# A nanobody interface with a Clr5 domain-containing protein

The target is a Clr5 domain-containing protein from Xylariales.

Target sequence: MGKKSKKKDRKEGKGNEGQPSQSAKASPAIVRDWEEYFRVGDMQDWQRLMDDLGFDERFNSKTQCRKALKKVWVNIHDFLAAVKVGERPYRFRSEFELAEYTRSTHKIYPRKRLKKGSPLCSLLANILS

Starting nanobody, numbered sequentially rather than by an antibody scheme: EVQLVESGGGLVQPGGSLRLSCAASGRTVSTLRMGWFRQAPGQEREFVALIRPRGGFTDYSDSAKGRFTISRDNAKNTVYLQMNSLKPEDTGVYFCAARGNSEGTASYWGQGTQVTVSS

Here is the predicted structure of the unmutated complex.
């Protein structure tokens, strides 16, 4: 079974690179990885997300899912890495802790790439607010 | 308590196929996150495949994608791993694992079944 990962085993790769103002031509890797994971975002995709976050109940609507996500704090880079290897994603105790971690590690999801209604609207910390 | 018993391992030539079975007791497999892991001699145990509770969504390691398929039979309370196009590097002891979805729930492991891929 998967192990709890407090985080990062490696400091390789993503999220530390600045993007020029013309980045609209290419999606950052984290955006493509999320979109591949979440797919079209139908109810089955939402249920899979909720299962991966450790919820043990069946959800009947996206609204019910969004309500449950209000107190879930995960870093998206670490979440996707854990799911890929069958591990349980780490959940921070607060939005503040997630924001501190995200800032210090530079594992950021670009907010300008958020789609309306996405679970990411609930899951991302308000860093740099 | 959940008990898991693996079977179906054996000796097979490269390119061959095997189907592993994991019979569960104690809880219904449709309520559990079920997975397969393997361990080669001298190496740490590694993830191979998982099937999620309820909707049955699956994930695979990079080495398993396209060759292995995890599936579930609720009537027999059994999870399977169909392994095709086997390679010598697939050799190892394959373990079935189960846990509930909630944080802090116990993990359960079978005793393992040996798979040997050799020409």
């Amino acid at each position: 079974m998967g192990k709890k990962s407090k985080k990062k085993d490696r400091k390789e790769g993503k999220g530390n690179e600045g993007q020029p103002s013309q980045s609209a031509k290419a999606s950052p890797a984290i955006v493509r990885d999320w979109e591949e994971y979440f797919r079209v975002g139908d109810m089955q995709d939402w249920q899979r997300l909720m299962d991966d976050l450790g919820f043990d109940e069946r959800f009947n609507s996206k609204t019910q899912c969004r309500k449950a996500l209000k107190k879930v704090w995960v870093n998206i880079h670490d979440f996707l890495a854990a799911v890929k290897v069958g591990e349980r994603p780490y959940r921070f105790r607060s939005e503040f802790e997630l924001a501190e971690y995200t800032r210090s590690t530079h594992k950021i999801y670009p907010r300008k790439r958020l789609k309306k209604g996405s679970p990411l609207c609930s899951l991302l910390a308000n860093i740099l607010s | 308590e959940v008990q898991l018993v693996e079977s179906g391992g054996g000796l097979v030539q490269p390119g061959g196929s095997l189907r592993l079975s994991c019979a569960a007791s104690g809880r219904t497999v449709s309520t559990l996150r079920m997975g397969w892991f393997r361990q080669a001699p001298g190496q740490e145990r590694e993830f191979v495949a998982l099937i999620r509770p309820r909707g049955g969504f699956t994930d695979y390691s990079d080495s398993a994608k396209g060759r292995f398929t995890i599936s579930r039979d609720n009537a027999k309370n059994t999870v399977y791993l169909q392994m095709n196009s086997l390679k010598p590097e697939d050799t190892g002891v394959y373990f079935c694992a189960a846990r509930g979805n909630s944080e802090g729930t116990a993990s359960y492991w079978g005793q393992g079944t040996q798979v040997t891929v050799s020409s």

All structures and binding effects described here are computed predictions, not measurements.

## CDR3 and the neighbouring loops

The first mutant changes G to P at position 104, in the binder's CDR3, and is predicted to bind more tightly. Both residues only graze target R88. Nearby, however, binder N101 gains a hydrogen bond to target D51, binder S102 gains a backbone hydrogen bond to target D56, and binder R99 no longer crowds the like-charged R88. Proline may restrain the loop in a useful shape. This mutant becomes the working design.

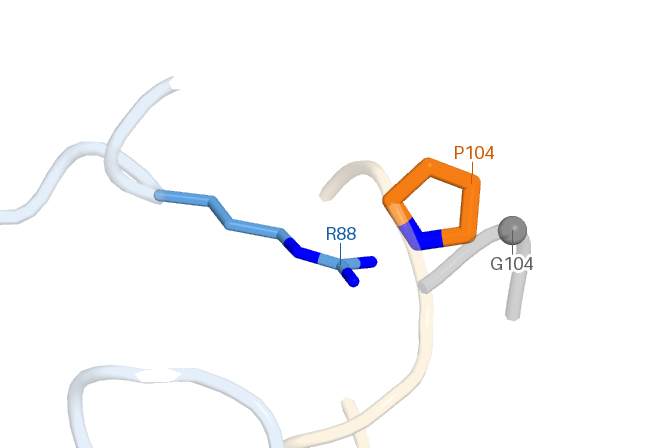
G to P at position 104 beside target R88, with the old side chain in gray, the new in orange and target residues in blue. Dashes in these pictures mark polar contacts in a single prediction; some don't hold up in repeat predictions, and the text doesn't count them.

Changing N to R at position 101 together with P to G at position 104 makes binding far less likely, by the model, and no reliable pose emerges. Binder N101 had hydrogen-bonded to target D51 and the backbone of F55. Arginine may be too long for that site, but the proline is lost as well, so the effects cannot be separated. Neither mutation is kept.

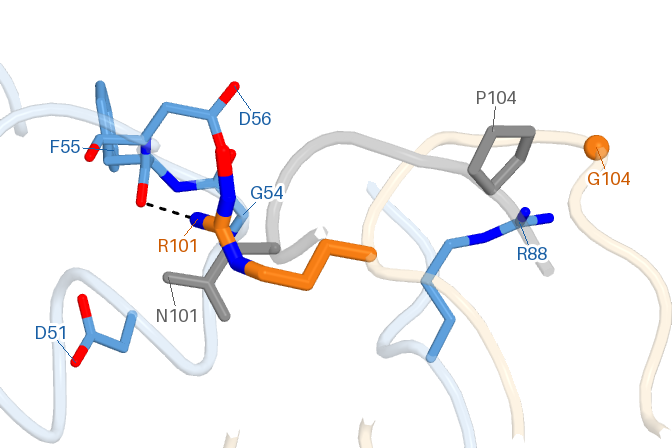
N to R at position 101 and P to G at position 104, with target D51, G54, F55, D56 and R88.

A mutant combining T to S at position 31 (CDR1) with G to D at position 55 (CDR2) underperforms badly in silico and is discarded. Neither original residue touches the target consistently, and the mutant cannot be placed with confidence, so contacts offer no explanation. Repulsion between the new aspartate and target D51 is one possibility.

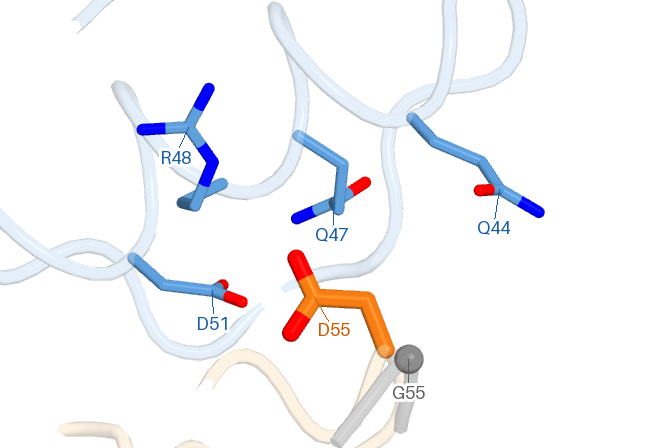
G to D at position 55, overlaid on the earlier pose, with target Q44, Q47, R48 and D51.

## Around target G86 and R48

With A to Y at position 106, in CDR3, the nanobody is predicted to bind more tightly. Alanine makes no stable contact, whereas tyrosine just reaches target G86. Glycine leaves its backbone accessible to a flat ring, although so light a touch only partly explains the gain. Y106 joins the working design.

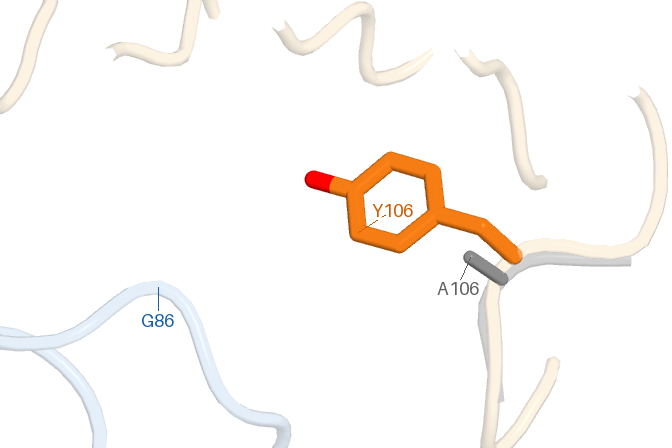
A to Y at position 106, with target G86.

Replacing Y with L at position 106 underperforms in silico. Leucine brushes target V85 and G86, but binder N101 loses a backbone hydrogen bond to target D56, and binder R52 moves close to the positive target R48. The branched side chain may seat the nanobody less well than the ring, which is retained.

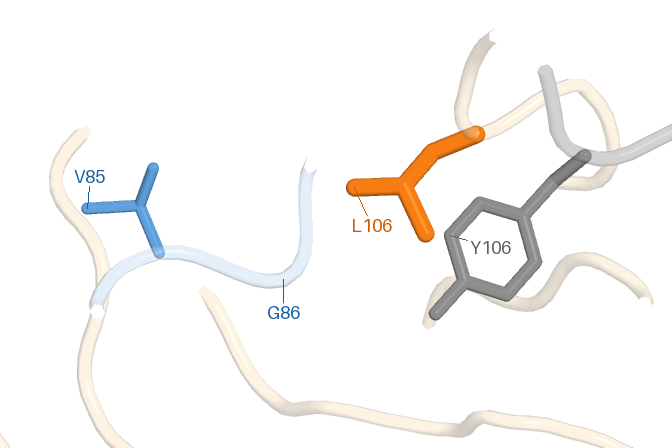
Y to L at position 106, with target V85 and G86.

The next mutant, F to G at position 57 with Y to A at position 106, is predicted to bind much more weakly. Binder F57, in CDR2, had rested against target R39, Q44 and R48, whose long side chains suit an aromatic partner. Neither replacement holds a contact, and binder L50 and R52 lose packing against target G86 and D52, respectively. Both removals plausibly contribute, and both rings stay.

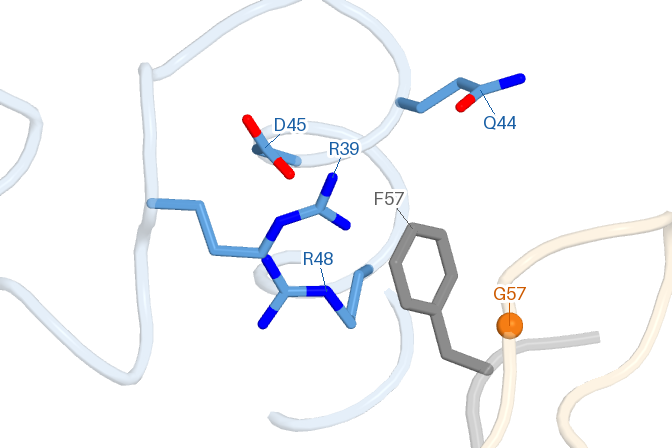
F to G at position 57, with target R39, Q44, D45 and R48.

## The acidic patch and target R88

Exchanging R for K at position 52, in CDR2, leaves the nanobody far less likely to bind, by the model. The arginine lies against target R48 and forms a salt bridge with target D52, while the lysine mutant finds no dependable pose. Charge is conserved, so the site probably needs arginine's reach or its flat, multiply hydrogen-bonding guanidinium group. The working design keeps R52.

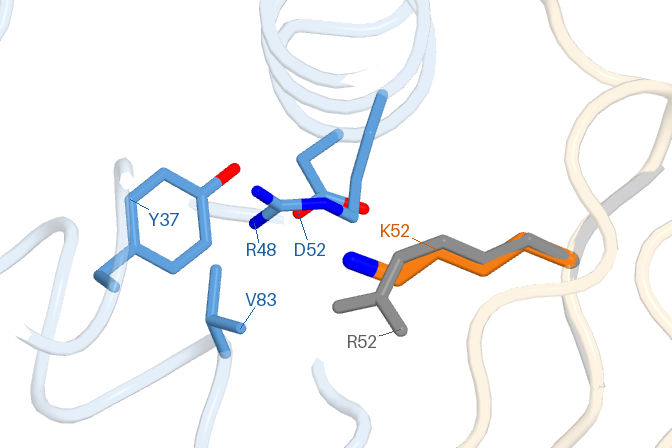
R to K at position 52, overlaid on the earlier pose, with target Y37, R48, D52 and V83.

Two CDR2 mutations, R to Y at position 54 and G to S at position 55, together outperform the working design in silico. Binder R54 had a salt bridge with target D51 but sat near the like-charged target R58. Tyrosine instead spreads across target Q47, D51, D56, E57 and R58, hydrogen-bonding to D56 and, through its backbone, to R58. Where glycine made no lasting contact, serine nestles against target Q47 and R48 and hydrogen-bonds to D51 through both backbone and side chain. Neutral polar groups seem to suit this surface of mixed charge. The pair is carried forward, with the credit not yet divisible between them.

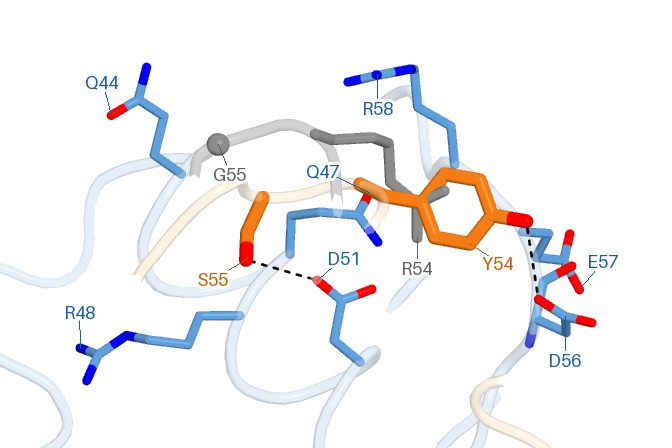
R to Y at position 54 and G to S at position 55, with target Q44, Q47, R48, D51, D56, E57 and R58.

In CDR3, E to P at position 103 is predicted to weaken binding sharply. Proline sits more closely against target R88 than glutamate did, but binder Y54 loses its packing on target Q47 and D51, and binder R52 its packing on target D52. A second consecutive proline may distort the loop and shift the whole nanobody, and a negative charge near R88 is also lost. E103 remains.

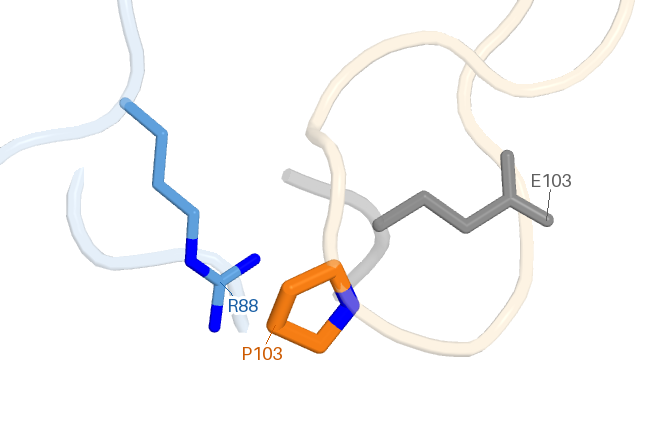
E to P at position 103, with target R88.

## CDR2 and the surface from target Q44 to R58

Pairing Y to R at position 54 with S to D at position 55 makes binding less likely, by the model. Arginine regains the salt bridge to target D51 but again lies near target R58 and lacks tyrosine's broad contact. Aspartate only skims target Q44, and serine's hydrogen bonds to D51 disappear, as expected when an acid replaces a donor. The pair is dropped.

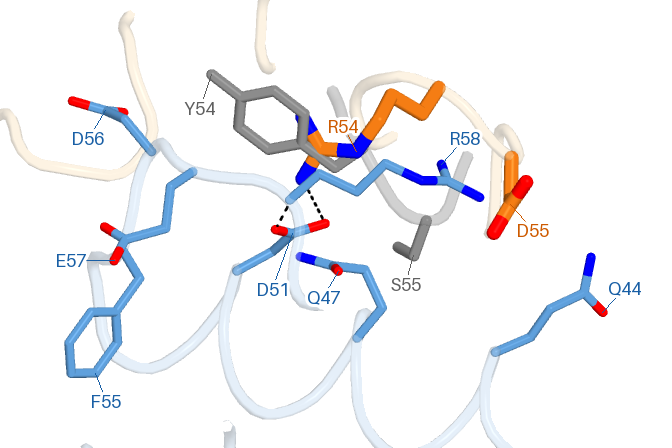
Y to R at position 54 and S to D at position 55, with target Q44, Q47, D51, F55, D56, E57 and R58.

Y to R at position 54, now with Y to F at position 106, underperforms in silico. Arginine forms salt bridges with target D51 and D56, and phenylalanine rests on target G86, yet binder S55 loses its packing against target Q47 and R48. The new ion pairs apparently do not repay the lost packing. The effect of F106 alone is unknown, and the working design is unchanged.

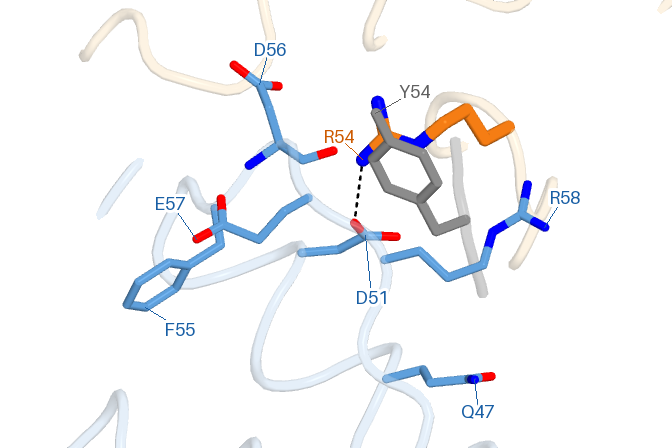
Y to R at position 54, with target Q47, D51, F55, D56, E57 and R58.

Much weaker binding is predicted for S to N at position 55 combined with F to W at position 57. Asparagine merely grazes target R58 and gives up the hydrogen bonds to target D51. Tryptophan contacts target Q44, Q47 and R48 but not R39, while binder Y54 slips off Q47 and D51. Either larger residue could be displacing the loop, and neither is adopted.

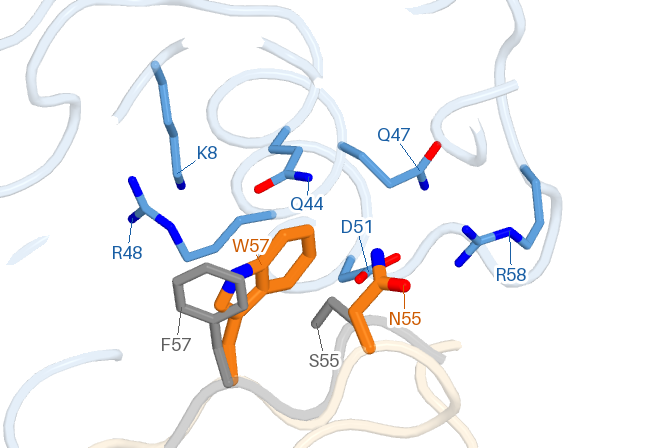
S to N at position 55 and F to W at position 57, with the old binder overlaid on the new pose and target K8, Q44, Q47, R48, D51 and R58.

The mutant with R to H at position 52 and Y to H at position 54 falls far behind the working design in silico and is set aside. Shorter than arginine and mostly neutral, binder H52 forms no salt bridge with target D52. Binder H54 keeps some of tyrosine's contacts but loses its packing against target D51 and D56. Both losses may matter.

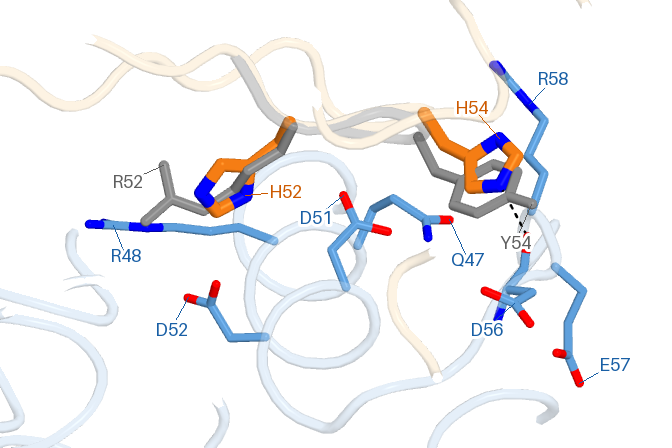
R to H at position 52 and Y to H at position 54, with the old binder overlaid on the new pose and target Q47, R48, D51, D52, D56, E57 and R58.

On its own, Y to R at position 54 is predicted to bind much more weakly. Despite a salt bridge to target D51, contacts with target Q47, E57 and R58 vanish, and binder S55 again pulls away from Q47 and R48. This isolates the value of tyrosine, which stays and probably helps to position the serine. The contacts do not explain why this mutation costs more alone than in either earlier pairing.

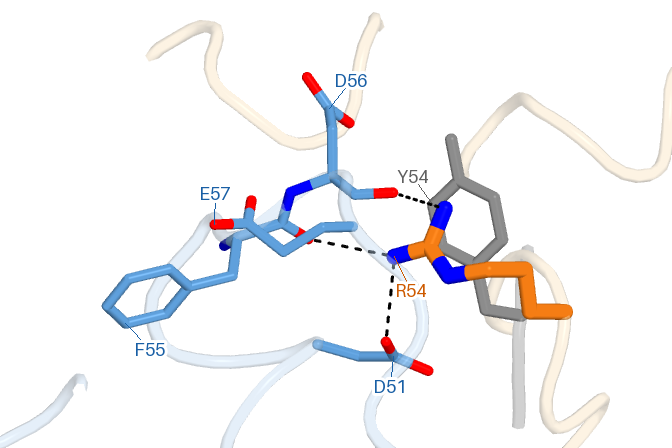
Y to R at position 54, with the old binder overlaid on the new pose and target D51, F55, D56 and E57.

With S to K at position 55 and P to S at position 104, the model finds binding far less likely and gives no trustworthy pose. Lysine may fit poorly where serine met target Q47, R48 and D51, and losing proline may loosen CDR3. The causes cannot be separated, and neither mutation is kept.

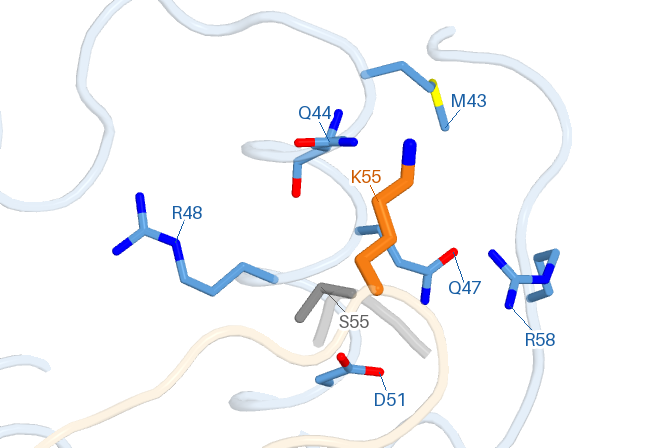
S to K at position 55, overlaid on the earlier pose, with target M43, Q44, Q47, R48, D51 and R58.

## The complete interface

The best design overall carries Y54, S55, P104 and Y106. It far outperforms the starting nanobody in silico, and its interface is predicted with confidence.

Final sequence: EVQLVESGGGLVQPGGSLRLSCAASGRTVSTLRMGWFRQAPGQEREFVALIRPYSGFTDYSDSAKGRFTISRDNAKNTVYLQMNSLKPEDTGVYFCAARGNSEPTYSYWGQGTQVTVSS

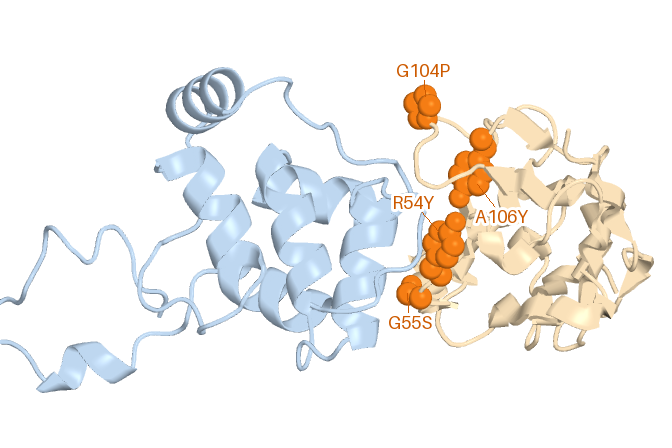
The final complex, with the target in pale blue, the binder in pale orange and side chains that differ from the start as orange spheres.

The predictions favor an interface centred on target D51 and D52. Binder R33 and R52 form salt bridges with D52, while D51 takes hydrogen bonds from the small, neutral binder residues S55 and N101. Aromatic side chains flank this centre, with tyrosine at binder position 54 covering target Q47 and D56 to R58, and phenylalanine at 57 meeting target R39, Q44 and R48. Binder F47 and L50 supply hydrophobic contact with target V85 and G86. In CDR3, the model prefers proline at 104 and tyrosine over alanine or leucine at 106, although both touch the target only lightly.

The predictions argue against lysine at binder position 52, arginine at 54 and proline at 103. Larger or charged residues at 55, arginine at 101, histidine at 52 or 54, and glycine or tryptophan at 57 also look unfavorable, but appear only in double mutants. Along this target's surface of mixed charge, the model favors close packing and neutral hydrogen bonds over additional salt bridges.